Student: A tryptophan sits in a helix at this site, beside strands bearing aromatic and acidic side chains. The target is a cyclophilin-like domain-containing protein from Slackia isoflavoniconvertens, and the binder has three helices.

Target: MVVKCNGVEVVYALNDNAAAKGLVAQLPLELEVQPFSSNEITVYPPSKLDVSDSQLAGSGGRGVLAHYEPWGDVVFFHDDFEGNSSLFELGVAESGVGGIEGMRGTATLEAL

Starting binder: SAGREELRRMYENIKEKLKEIREKPYTQEEIREVFKEIREFREAFLEQFGEDSDKEWWKLMRSI

This is the structural model for those sequences.
């Protein structure tokens, strides 16, 4: 999955679970990014993701792609974070991780 | 204190709005509006407790 936003490009390798497949099935998307705290950029895809076979993200660092099930957002982490019981891993960045923090406005999400 | 009472009101208001968003499909405009309030709450929280309290703020929010 490629994310493009205000001249930033991030390439994610997605895992093979139902949540990741459900996200890919919605692509392409144009979503407004919402910076959240000091460690993440978020977007809100229109359809809910099925986490029934997902793994918890656990504590991690920049470049993790996650899903916070209670709010329905997809999270682009750009710094360290602590896991919780509702934060699920979708994949990891293969490139462009240093640009995540600077994403503002509208992001395009596309299948490779 | 009065500052902490105001923070509590902001938190409860945001909590209720996030519950409403969970219960129905929501638009990008509705998300933008609630995030404006979330950012205002974060600014007030960090002003009250210092810039190093951002991790505590994140944990509070991601428990909703």
């Amino acid at each position: 999955m490629v994310v493009k936003c205000n001249g930033v490009e991030v390439v994610y390798a997605l895992n093979d679970n139902a949540a990741a497949k459900g996200l890919v099935a919605q692509l392409p998307l144009e979503l407004e990014v919402q910076p959240f705290s000091s460690n993440e950029i978020t977007v809100y895809p229109p359809s809910k993701l099925d986490v029934s076979d997902s793994q918890l993200a656990g504590s991690g660092g920049r470049g993790v792609l996650a899903h916070y099930e209670p709010w329905g957002d997809v999270v682009f982490f750009h710094d360290d974070f602590e896991g919780n019981s509702s934060l699920f891993e979708l994949g990891v960045a293969e490139s462009g991780v240093g640009g995540i923090e600077g994403m503002r406005g509208t992001a395009t999400l596309e299948a490779l | 204190s009065a500052g902490r009472e105001e923070l509590r009101r902001m938190y409860e208001n945001i909590k209720e709005k996030l519950k409403e968003i969970r219960e129905k499909p929501y638009t990008q405009e509705e998300i933008r509006e609630v995030f404006k309030e979330i950012r205002e709450f974060r600014e007030a929280f960090l002003e009250q407790f210092g810039e190093d309290s951002d991790k505590e703020w994140w944990k509070l929010m991601r428990s909703i």

Tutor: Every structure and outcome here is computed, not measured. Each mutant is compared with the working design, the best so far.

Student: Is the binder's R62W mutant predicted to bind more strongly?

Tutor: No, far more weakly. Arg62, in helix 3, lies against the target's Phe36, Tyr68 and Trp71 and forms salt bridges with Glu40 and Asp73. Tryptophan cannot pair with those acids, which may explain why no reliable complex emerges.

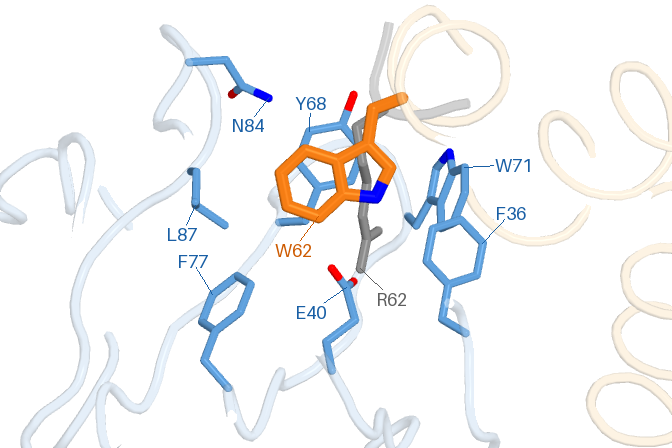
R62W near the target's Phe36, Glu40, Tyr68 and Trp71, with the old side chain gray, the new one orange and target residues blue. Only one of the repeated predictions is pictured each time, with dashes for its possible hydrogen bonds; only those that persist from model to model count as bonds in the text.

Student: Is R22E with Q28F and I31F beneficial, detrimental or neutral?

Tutor: Strongly detrimental in the prediction, with placement uncertain. Originally, Arg22 in helix 1 hydrogen-bonds to the target's Pro70 backbone. In helix 2, Gln28 bonds to the target's Glu32 and Tyr44 backbones, and Ile31 touches Gln34 and Tyr44. The phenylalanines may crowd that surface, but no single mutation can be blamed.

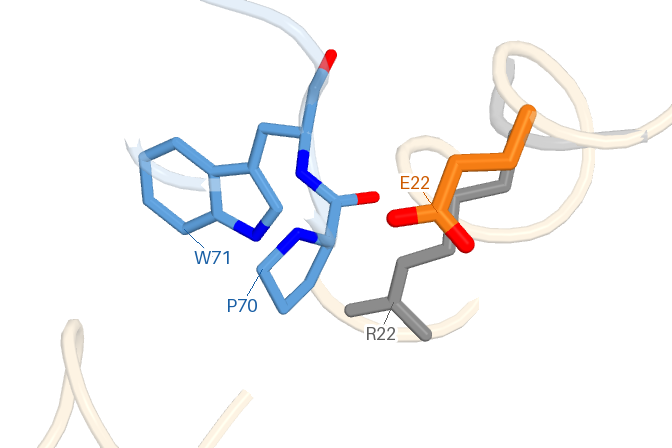
R22E near the target's Pro70 and Trp71, overlaid on the earlier pose.

Student: Keep, cut or indifferent for Q28N, R42K and S63D together?

Tutor: Cut; predicted binding worsens sharply, without a dependable pose. Asparagine may be too short for Gln28's backbone bonds. But Arg42 also rests against the target's Ser37, and Ser63 grazes its Tyr68, so the cause stays open.

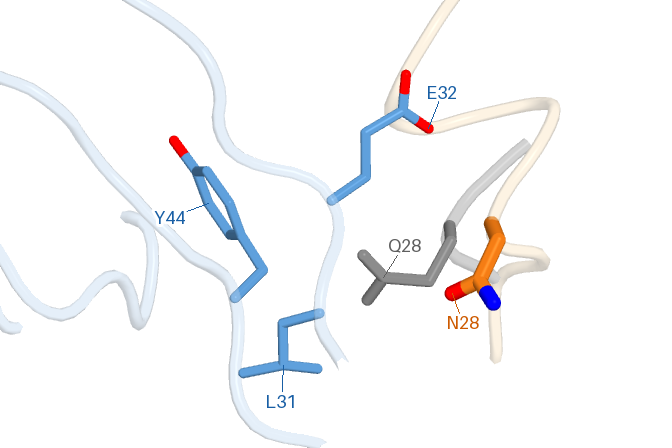
Q28N near the target's Leu31, Glu32 and Tyr44, overlaid on the earlier pose.

Student: Should we expect tighter binding from F35M?

Tutor: Yes, it is predicted tighter and becomes the working design. In helix 2, methionine keeps phenylalanine's contacts with the target's Gln34 and Phe36 but leaves Tyr44. The binder's Ile38 and Ile64 now reach the target's Trp71, though Asp54 loses its bond to Ser37. A flexible side chain perhaps lets the helices settle better.

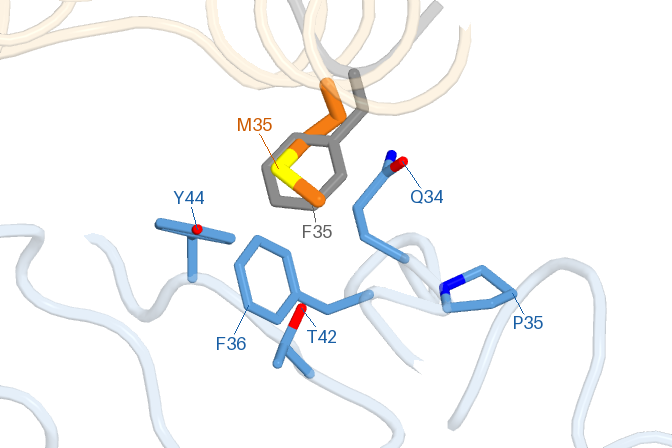
F35M beside the target's Gln34, Phe36 and Tyr44.

Student: Which label fits R22Q?

Tutor: Neutral, as modelled. Glutamine retains arginine's contact with the target's Pro70 and adds hydrogen bonds involving Pro70 and Lys48. These bring no evident benefit, so Arg22 stays.

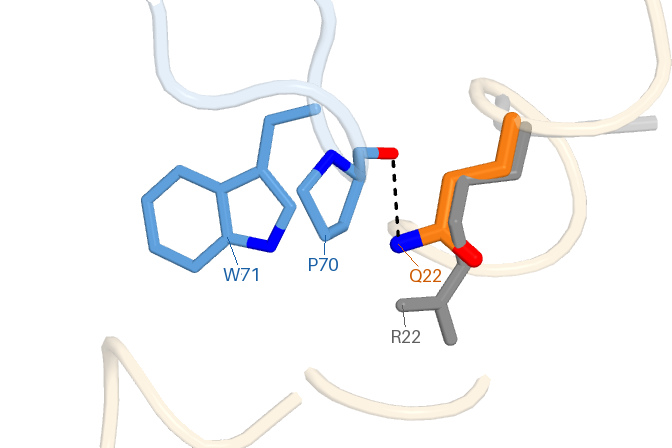
R22Q beside the target's Pro70 and Trp71.

Student: Your call on Y26F?

Tutor: Indifferent; predicted binding is flat. Either ring in this binder loop leans on the target's Tyr44, suggesting the hydroxyl adds little. Tyr26 remains.

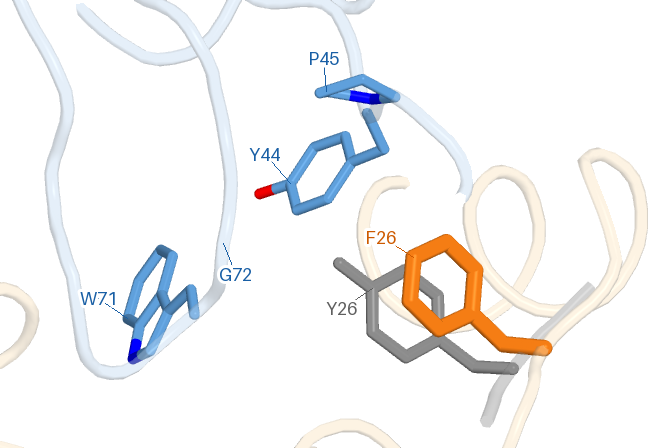
Y26F near the target's Tyr44, Pro45 and Trp71.

Student: Does R62L strengthen predicted binding?

Tutor: No, it appears far weaker, with no trustworthy pose. Leucine could suit the target's aromatics, but offers Glu40 and Asp73 no charge. Like tryptophan, it points to a need for arginine's long stem and positive tip.

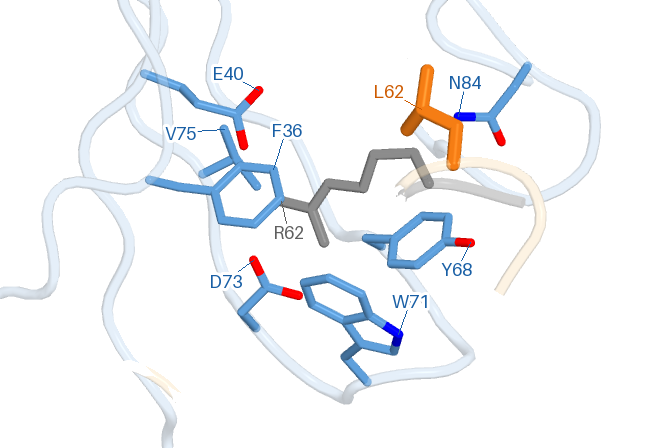
R62L among the target's Phe36, Glu40, Trp71 and Asp73, overlaid on the earlier pose.

Student: How would you label I38K?

Tutor: Very detrimental, by prediction. Lysine keeps this helix 2 position's contacts with the target's Phe36 and Trp71, and even hydrogen-bonds to Tyr44. Burying a charge in that greasy patch probably costs more than the bond repays.

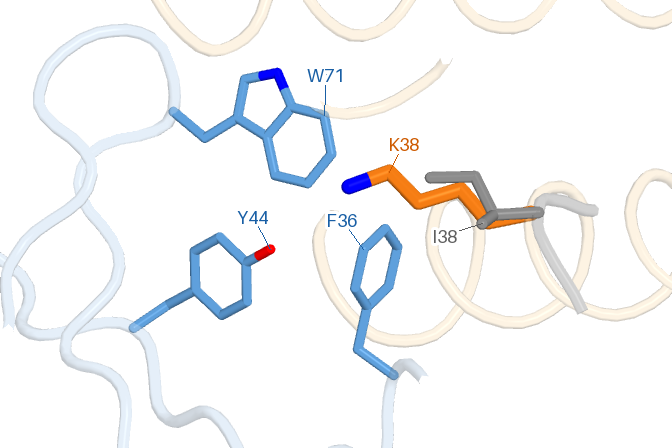
I38K beside the target's Phe36, Tyr44 and Trp71.

Student: Keep or cut W58R?

Tutor: Keep; predicted binding improves, making this the working design. Trp58, in helix 3, touched the target's Phe36 and bonded to Glu40. Arginine instead bonds to Ser37 and lies along Asn39, while the binder's Asp54 gains bonds to Ser37 and the Ser38 backbone. This polar edge seems to suit a flexible hydrogen-bond donor.

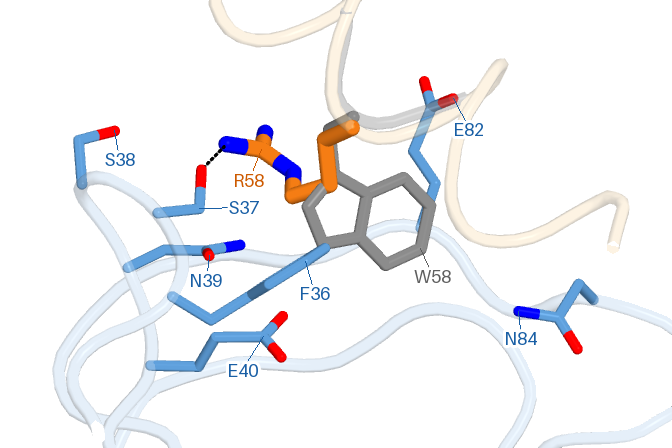
W58R near the target's Phe36, Ser37, Asn39 and Glu40.

Student: Are K17G, R22Q and Y26L together predicted to bind more strongly?

Tutor: Yes, and all three enter the working design. Position 17, in helix 1, has no lasting target contact either way. Gln22 only brushes the target's Pro70 and Trp71, losing arginine's hydrogen bond. Leu26 gives up tyrosine's contact with Tyr44 and bonds to the Pro45 and Gly72 backbones. The binder's Ile21 newly meets Trp71, which may help, but the contacts don't fully explain the gain. R22Q alone was neutral earlier, and no one mutation earns the credit.

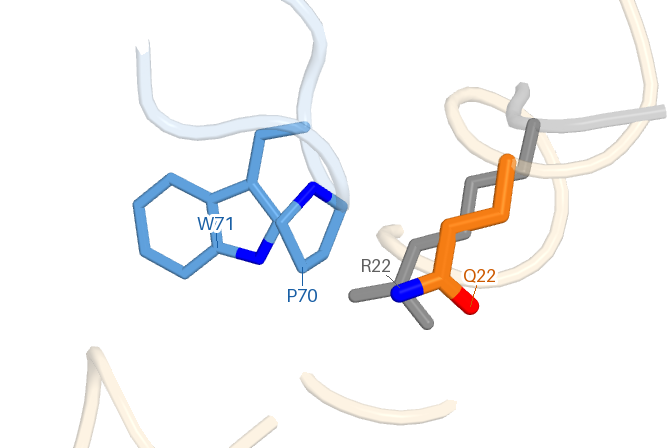
R22Q near the target's Pro70 and Trp71.

Student: What label goes on A2V, F49Y and E51P combined?

Tutor: Neutral in the models, so they are not adopted. They fall one in each helix, and none holds a target contact before or after.

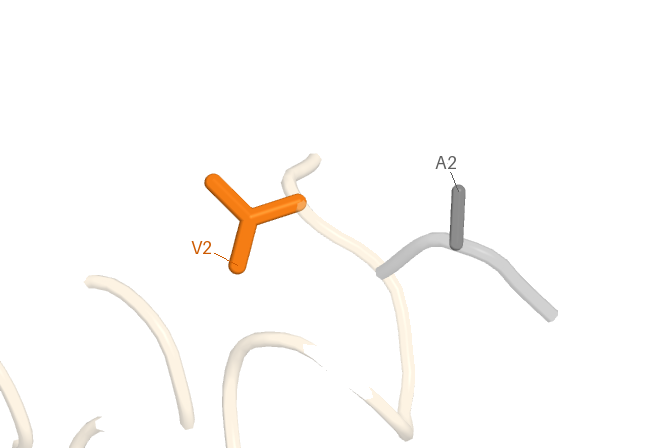
A2V, with the old binder overlaid on the new pose and no target residue close enough to draw.

Student: What is the call on I38F with R39Q and R42S?

Tutor: Cut; predicted binding falls steeply. Phe38 still touches the target's Phe36 and Trp71, but the binder's Met35 loses Phe36. Gln39 drops arginine's bonds to the target's Gln34 and Pro35 backbone, and Ser42 no longer reaches Ser37. Crowding, shorter reach or both could be responsible.

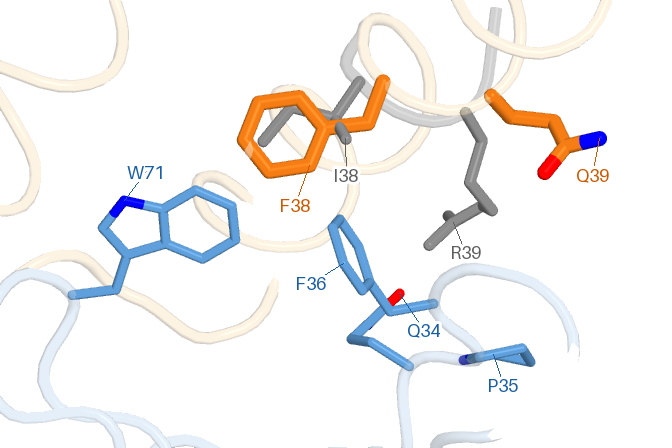
I38F and R39Q near the target's Gln34, Pro35, Phe36 and Trp71.

Student: Is K24R expected to bind more tightly?

Tutor: No, it appears comparable, and Lys24 stays. This loop position keeps its charge, and neither side chain steadily engages the target.

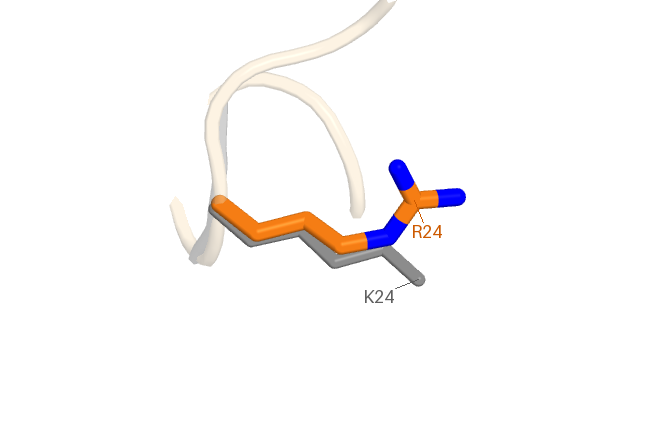
K24R, with no target residue close enough to draw.

Student: Beneficial, detrimental or neutral for M61I?

Tutor: Predicted detrimental. Both side chains reach from helix 3 to the target's Phe36 and Trp71, but the binder's Ile38 now loses Trp71. Branched isoleucine may fit this cluster less comfortably than methionine.

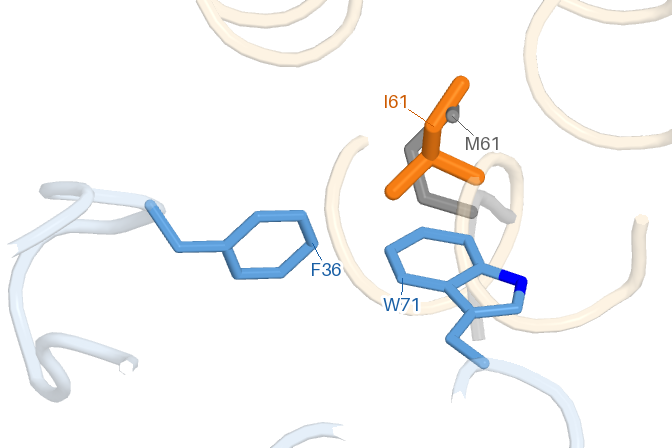
M61I against the target's Phe36 and Trp71.

Student: Keep or cut L18F, Q22F and W57I as a set?

Tutor: Cut; modelled binding is much worse. Phe22 gains the target's Trp71, but positions 18 and 21 lose it. Ile57 abandons tryptophan's contacts with the target's Phe36 and Ser37. The binder's Ile31 picks up Gln34, while Asp54 loses a bond to Ser38. Thinner aromatic coverage is a plausible cause, though the mutations cannot be separated.

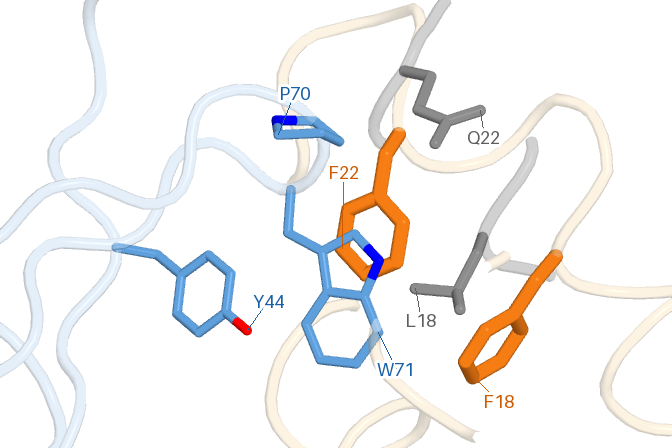
Q22F and L18F near the target's Tyr44, Pro70 and Trp71.

Student: Does M61F raise predicted affinity?

Tutor: No, it appears much lower. Phenylalanine touches the same target residues, Phe36 and Trp71, so contacts alone don't explain it. Together with isoleucine, it suggests this space prefers a slender, flexible chain.

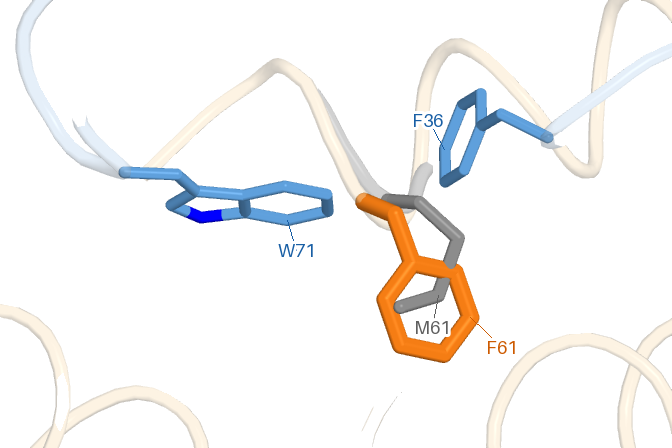
M61F against the target's Phe36 and Trp71.

Student: Which design comes out best?

Tutor: The one carrying K17G, R22Q, Y26L, F35M and W58R. It is predicted to bind far better than the start, with a confidently modelled interface.

Final binder: SAGREELRRMYENIKEGLKEIQEKPLTQEEIREVMKEIREFREAFLEQFGEDSDKEWRKLMRSI

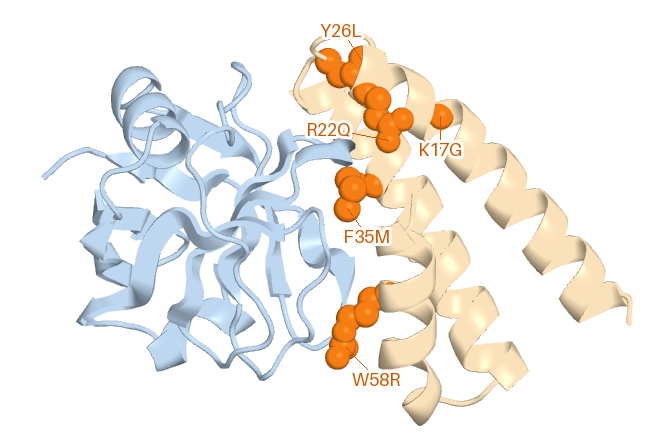
The whole final complex, with the target pale blue, the binder pale orange and side chains that differ from the start as orange spheres.

Student: What does this target want from a binder?

Tutor: The predictions favor snug nonpolar cover for its Phe36 and Trp71: flexible methionines at binder positions 35 and 61, and isoleucine at 38. Leu18, Ile21 and Trp57 complete that cover, though none is tested alone. They favor arginine at 62, pairing with the target's Glu40 and Asp73, and arginine at 58, joining Asp54 in hydrogen bonds to the target's Ser37 and Ser38. The binder's Gln28, Arg32 and Arg39 make polar contacts along the target strand from Glu32 to Pro35, with their individual worth unresolved. The predictions argue against a charge at 38, branching or a ring at 61, and a hydrophobic replacement for Arg62.